User: The target is LptC, the periplasmic protein of the LPS export ABC transporter, from Sphingobacteriaceae.

Target sequence: MLLLPLFFFACENDLKKVQQISSREVNKPVETTIGVDVLYSDSAKVKARMTAPIMLQYTETKKVKPYYEMPKGVHIDFFDTKQKIMSTVTADYAITKNLNKVIELHRNVVVVNDKGDTFKSEELIWDQAAKHFYSNQFSTITQPDGNTMSGNTFRCNEDLSSPEFNQGTGTLFIKEGRKF

Starting minibinder: DNDYFYIRLTDPDGETVDVRERAERLTLSEFKEIGEYVADIIEEIEEKTGKKGDWKVEIFFAKNKKELLELIKKSQ

This is the structural model for those sequences.
Amino acid sequence: MLLLPLFFFACENDLKKVQQISSREVNKPVETTIGVDVLYSDSAKVKARMTAPIMLQYTETKKVKPYYEMPKGVHIDFFDTKQKIMSTVTADYAITKNLNKVIELHRNVVVVNDKGDTFKSEELIWDQAAKHFYSNQFSTITQPDGNTMSGNTFRCNEDLSSPEFNQGTGTLFIKEGRKF
Amino acid sequence: DNDYFYIRLTDPDGETVDVRERAERLTLSEFKEIGEYVADIIEEIEEKTGKKGDWKVEIFFAKNKKELLELIKKSQ
């Protein structure tokens, strides 16, 4: 019902923040879930598990497709084909779009893989249809030995292979006596 | 195929040498391969000069010369 937001508006006593509603669509959640625990599977194998303290569900409007919001942060475990944790991800905010086929992670995004490599950015997007991760924000990878790579954009495959940066830098240290 | 990248080597005394041209993008695997190549160059320099110690390798990559130079200048 398109008039439902106006009803809530009246019941909530017309806060000054209502200007966000006056020109457009309803942005109040339809459902709130506490202690979210979601499995993502492909071909009957779990490839990721997402947990979050709060998830807000927003239903379709005339202008906005349905989506989910995790405003209090998220934790995602990604699994390899042997069902072992391949990497872990945390972020302060997440939003899912396109019927949960696109997951956007925002603010303090940290990914740690099973080798201790640490990715950091303010944005990481998981596009399940395209089977890749990417960021259009400055991103870094730091390895346990102190070697780093960074750039203005980032991309890798869904299995976390082939991390690639555009327009950036890499730094490595070659210690005395270390030879290839 | 012309890959564009710029490599700066910093020797144990803090002296720098610029080695190669730029690339727009690099994978992590390509970065490690460049590091292995540079390690061989460092070994040769150490044998010829007798100067041994820790080295820093910096690699810069961008889509054009203007942006590459900006990255290099920011690193100074």

Every structure and binding outcome discussed here is a computational prediction rather than a measurement. How does the first round, F60M/F61L, fare?

Reply: It is predicted to bind more weakly than the starting design. There, binder Phe60 rests on target Thr169, while Phe61 contacts target Met149 and Phe165 through Thr169 and forms a backbone hydrogen bond with Gly168. The variant has no reliable pose, so neither replacement can be singled out.

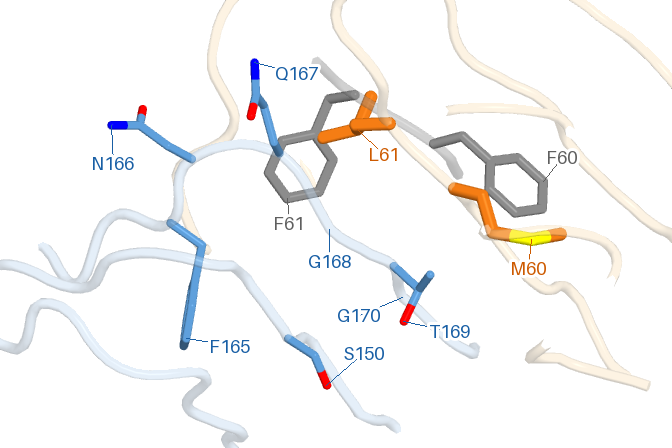
F60M/F61L near target Phe165, Gly168 and Thr169, with old side chains gray, new ones orange and target residues blue. In every panel, a dashed line is a polar contact in that particular model; the text follows the consensus of the predictions, so the two can differ.

User: What about F60N/F61W/K63E?

Reply: The calculation disfavors it. The same strand phenylalanines become a small polar residue and a larger aromatic one, while binder Lys63, in a loop, has no stable contact to lose. The new complex is too uncertain to show a cause.

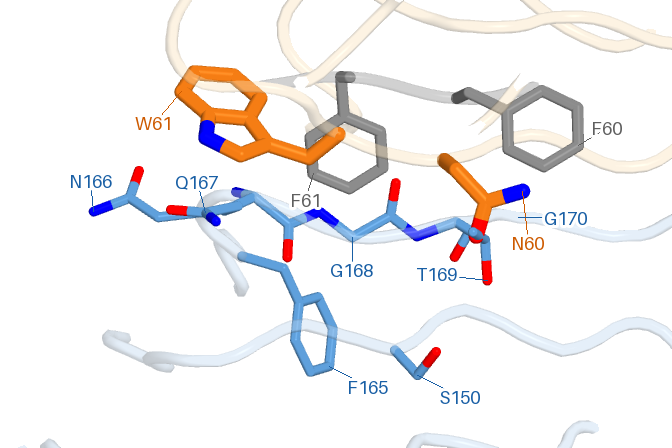
F60N/F61W overlaid on the earlier pose, beside target Phe165 through Gly170.

User: And V57T/L71R?

Reply: This pair underperforms in silico. Binder Val57 pairs its backbone with target Leu172 and lies against Leu172 and Ile174, while Leu71, on the binder's second helix, meets target Gln167 and Gly168. Adding polarity may spoil these contacts, but no dependable pose confirms that.

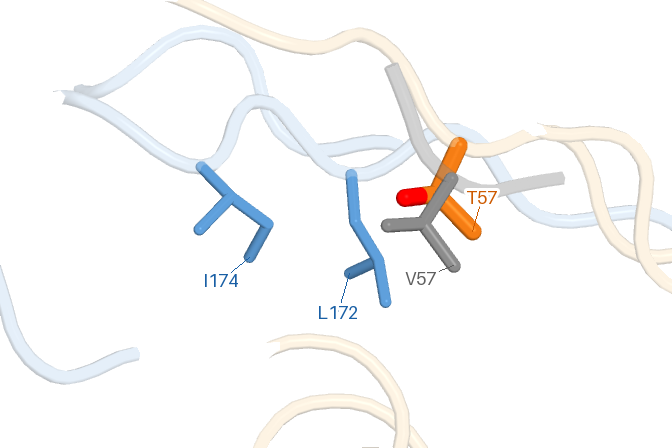
V57T beside target Leu172 and Ile174.

User: What does R25Y/G53R/V57Y do?

Reply: Predicted binding is weaker, so the starting design remains the incumbent. In the binder's loops, Arg25 touches target Glu164 and Gly53 forms a backbone hydrogen bond with target Glu176. Tyrosine may be too bulky or polar for Val57's place, although the variant cannot be positioned with confidence.

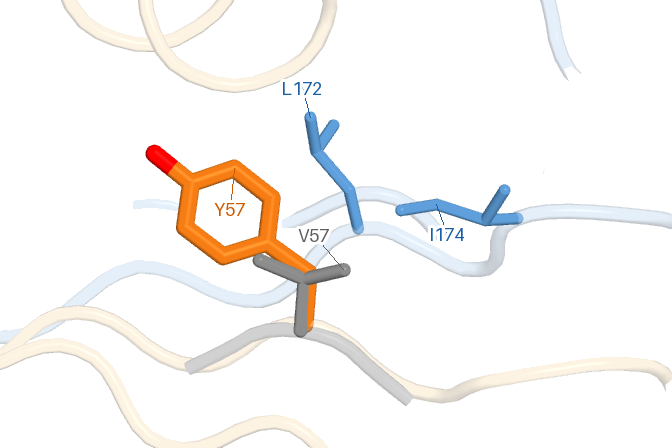
V57Y beside target Leu172 and Ile174.

User: How does F31M/G53T/I59F compare?

Reply: It is predicted to bind far more tightly and becomes the incumbent. Binder Ile59 offers only a backbone hydrogen bond to target Gly170. Phe59 keeps it and also covers target Met149 and Thr169 through Leu172, plausibly because glycine leaves room for a flat ring.

On the binder's first helix, Met31 retains Phe31's contacts with target Met149 and Leu172 but trades Gly170 and Thr171 for Asn147 and Thr148. Binder Thr53 loses the backbone bond to target Glu176 and only grazes that region. Met31 and Phe59 may fit together well, but their contributions are not separated.

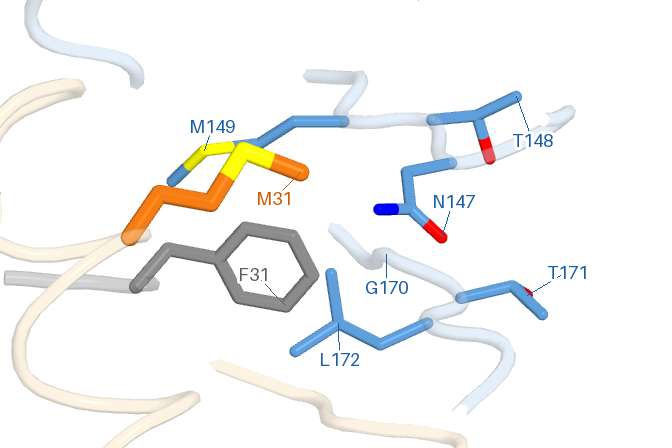
F31M among target Asn147 through Met149 and Gly170 through Leu172.

User: What happens with D54E/F61Y?

Reply: The calculation strongly disfavors it. Binder Asp54 leans on target Lys175 and hydrogen-bonds to the backbone of Glu176, close to that residue's negative charge. Binder Phe61 sits against target Met149 and Phe165, among others. A longer acid or an added hydroxyl could disturb these fits, but there is no trustworthy pose to inspect.

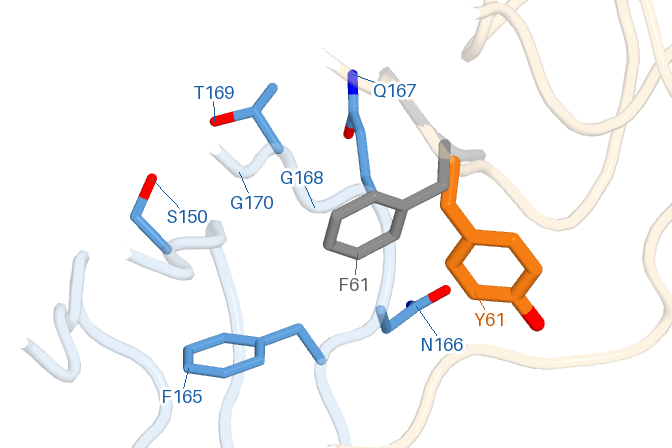
F61Y near target Phe165 through Gly170.

User: And D1R/K56H?

Reply: Predicted binding is essentially unchanged, and the incumbent stays. Binder residue 1 barely reaches target Asn166 either way. His56 keeps Lys56's contact with target Phe173 but loses Thr171, suggesting that the latter contact matters little.

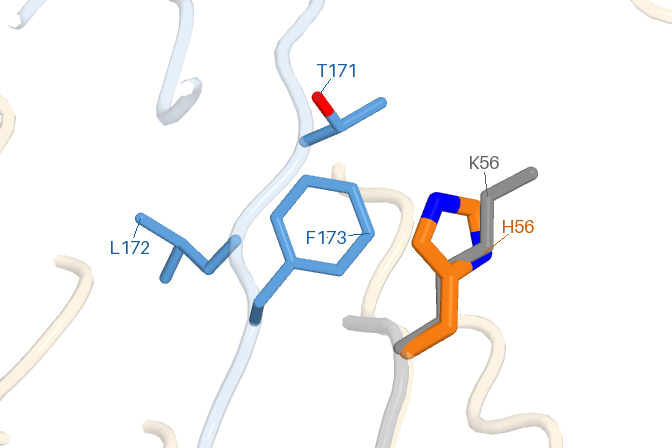
K56H beside target Thr171, Leu172 and Phe173.

User: How does the round with S29A/F59Y go?

Reply: It underperforms by a wide margin in silico. Binder Tyr59 keeps the backbone bond and still touches target Thr169 and Gly170, but loses Met149, Thr171 and Leu172. Binder Met31 also leaves target Asn147, Thr148 and Leu172, and Ala29 lacks serine's faint contact with target Pro163. A hydroxyl may be unwelcome in this largely nonpolar patch, though F59Y is not tested alone.

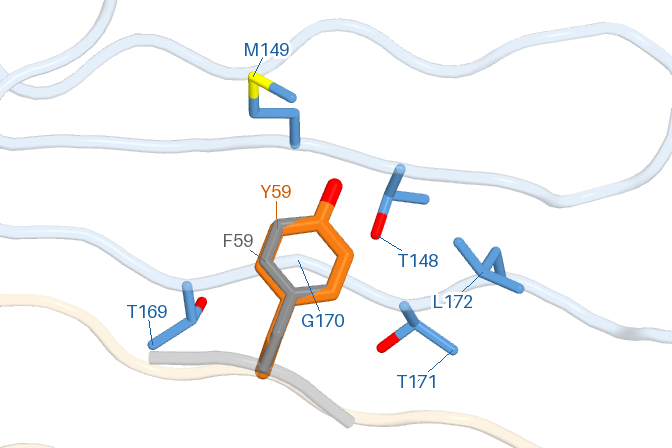
F59Y near target Met149 and Thr169 through Leu172.

User: What about D54G/E67A?

Reply: Much weaker binding is predicted. Binder Gly54 loses aspartate's contact with target Lys175 and its hydrogen bond to Glu176, while binder residue 67 only brushes target Gln167 before and after. Binder Met31 and Ile42 also shed contacts, and gains elsewhere, including a salt bridge from Arg25 to target Glu164, do not compensate. Glycine may loosen a loop that aspartate anchors.

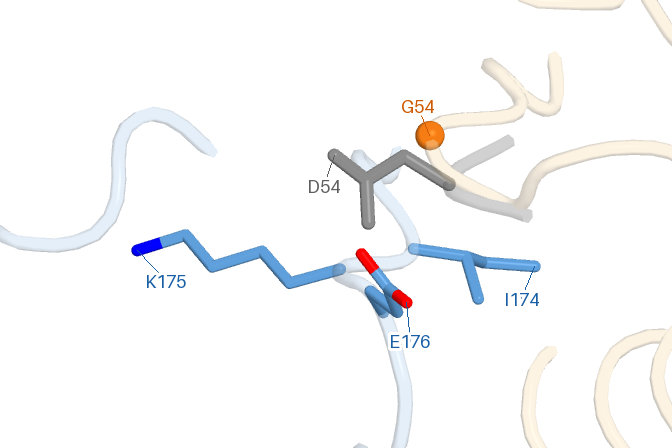
D54G beside target Ile174, Lys175 and Glu176.

User: And L28Q/F59I?

Reply: It is disfavored by the calculation. Binder residue 28 has no steady contact in either design. Restoring Ile59 preserves the backbone bond to target Gly170 but removes the ring's packing, and binder Met31 loses target Thr148. This supports the inference that Phe59 contributes through its side chain.

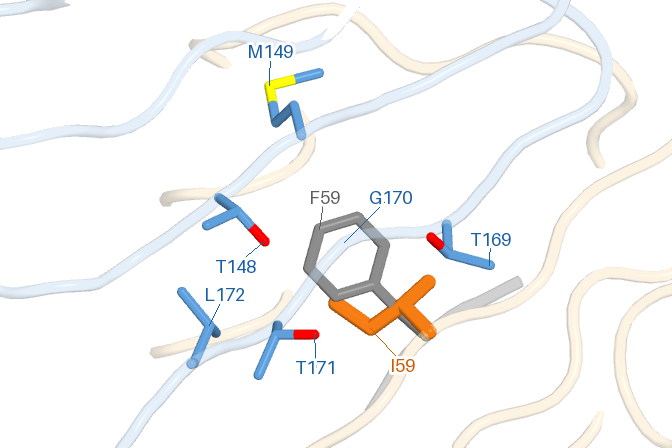
F59I near target Met149, Gly170 and Leu172.

User: What comes of N2L/K32N/A39I?

Reply: It performs about the same in silico and is not kept. Binder Leu2 loses asparagine's hydrogen bonds to the backbone of target Phe165 and Gln167. On the binder's first helix, Asn32 settles against target Phe180, which lysine only grazes, and Ile39 reaches target Ile174, Arg178 and Phe180, where alanine makes no lasting contact. These gains and losses, with shifts elsewhere, may cancel.

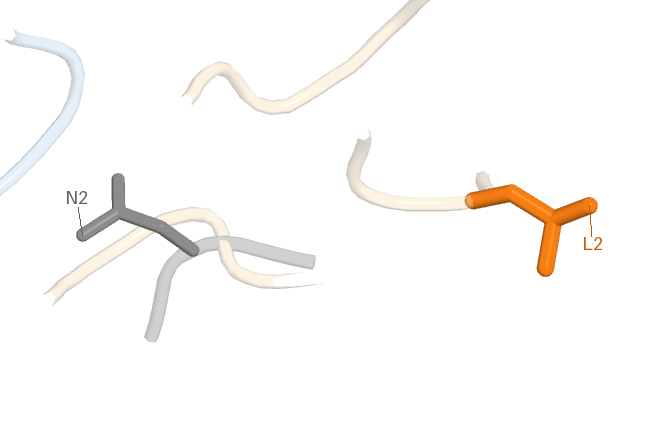
N2L with the old binder overlaid on the new pose and no target residue near enough to draw.

User: How about I34M/E36D?

Reply: This variant is predicted to bind far more weakly. Binder residue 34 trades a glancing contact with target Leu172 for one with Phe180, and binder residue 36 skims Phe180 either way. Those small changes hardly explain the result. The effect may be indirect, since binder Met31 loses target Asn147 and Thr148, and Phe59 loses target Thr171.

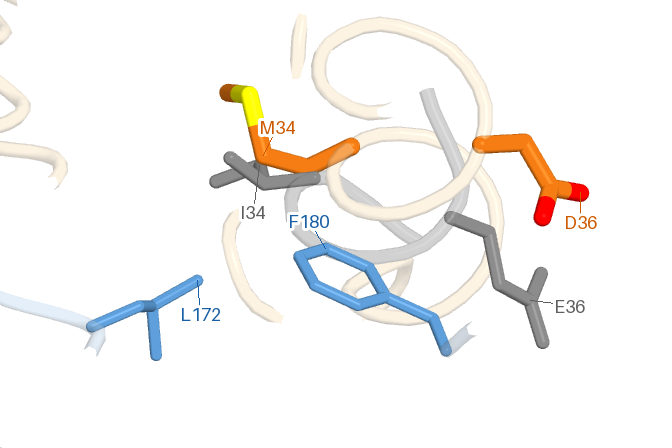
I34M/E36D near target Leu172 and Phe180.

User: What does T27D/A39I do?

Reply: It outperforms the incumbent in silico and takes its place. Binder residue 27 makes no steady contact before or after, whereas Ile39 gains packing against target Lys179 and Phe180. The larger nonpolar side chain plausibly bridges a gap that alanine cannot. Still, A39I brings no net gain alongside N2L/K32N, and Asp27 may contribute here.

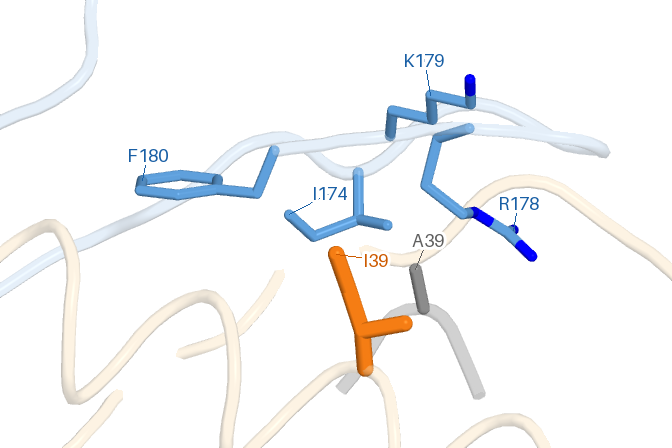
A39I near target Ile174, Arg178, Lys179 and Phe180.

User: And E30W/M31W?

Reply: The prediction is weaker binding. Binder Trp30 touches target Met149 in place of Ser162 and Glu164, ending a like-charge pairing with the latter. Binder Trp31 keeps most of methionine's partners but loses target Gln143. Binder Ser29, Ile34 and Phe59 also lose contacts, so the adjacent bulky rings may disturb the surrounding fit.

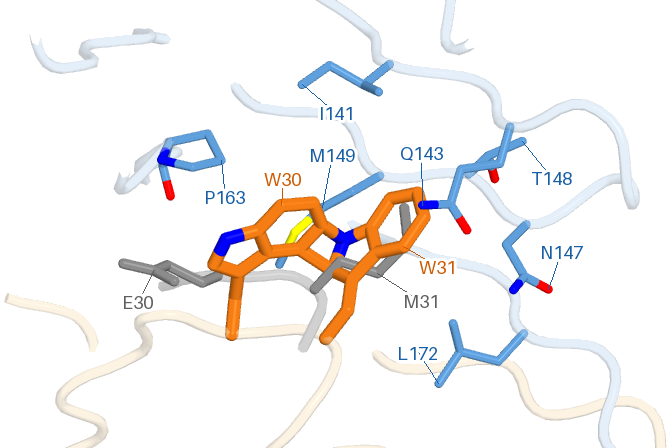
E30W/M31W among target Gln143, Asn147, Met149 and Leu172.

User: How does P12A/F61V fare?

Reply: The calculation favors it, making it the incumbent. Binder residue 12 has no stable target contact in either form. Val61 keeps the backbone bond and packing with target Gly168 but gives up the ring's other contacts. Binder Ile34 gains target Leu172, while Leu71 loses target Gly168. The contacts do not readily explain the gain. Valine's preference for strands may help, as might the altered loop.

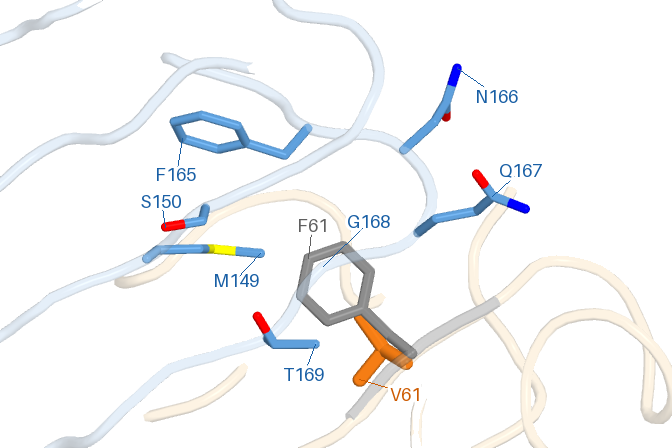
F61V near target Met149, Phe165 and Gly168.

User: Which design is best overall, and what does this target want from a binder?

Reply: The best design carries P12A/T27D/F31M/A39I/G53T/I59F/F61V. It is predicted to bind far more tightly than the start, with a confidently modelled interface.

Its sequence: DNDYFYIRLTDADGETVDVRERAERLDLSEMKEIGEYVIDIIEEIEEKTGKKTDWKVEFFVAKNKKELLELIKKSQ

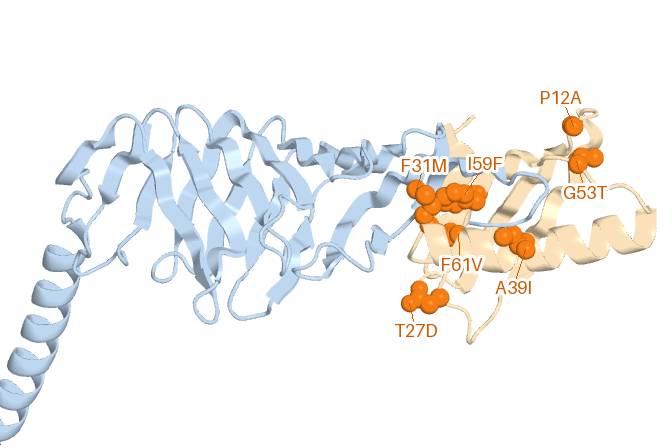
The whole final complex, with the target pale blue, the binder pale orange and side chains that differ from the start as orange spheres.

The predictions favor a binder strand whose residues 55, 57, 59 and 61 pair through their backbones with target Ile174, Leu172, Gly170 and Gly168. Beside it, they favor nonpolar cover for target Met149 and Leu172, supplied by the binder's aromatic Phe59, flexible Met31 and branched Ile34 and Val57. Binder Ile39 and Ile42 extend that cover to target Phe180 and Ile174, and the short Asp54 side chain hydrogen-bonds to the backbone of target Glu176. Compact valine suffices at binder position 61.

The calculation disfavors binders with tyrosine or isoleucine at 59, threonine or tyrosine at 57, glycine or glutamate at 54, tryptophans at 30 and 31, or I34M/E36D. It also disfavors those with leucine, tryptophan or tyrosine at 61, the first two paired with loss of Phe60. Every replacement comes with others, so these preferences are inferences from combinations.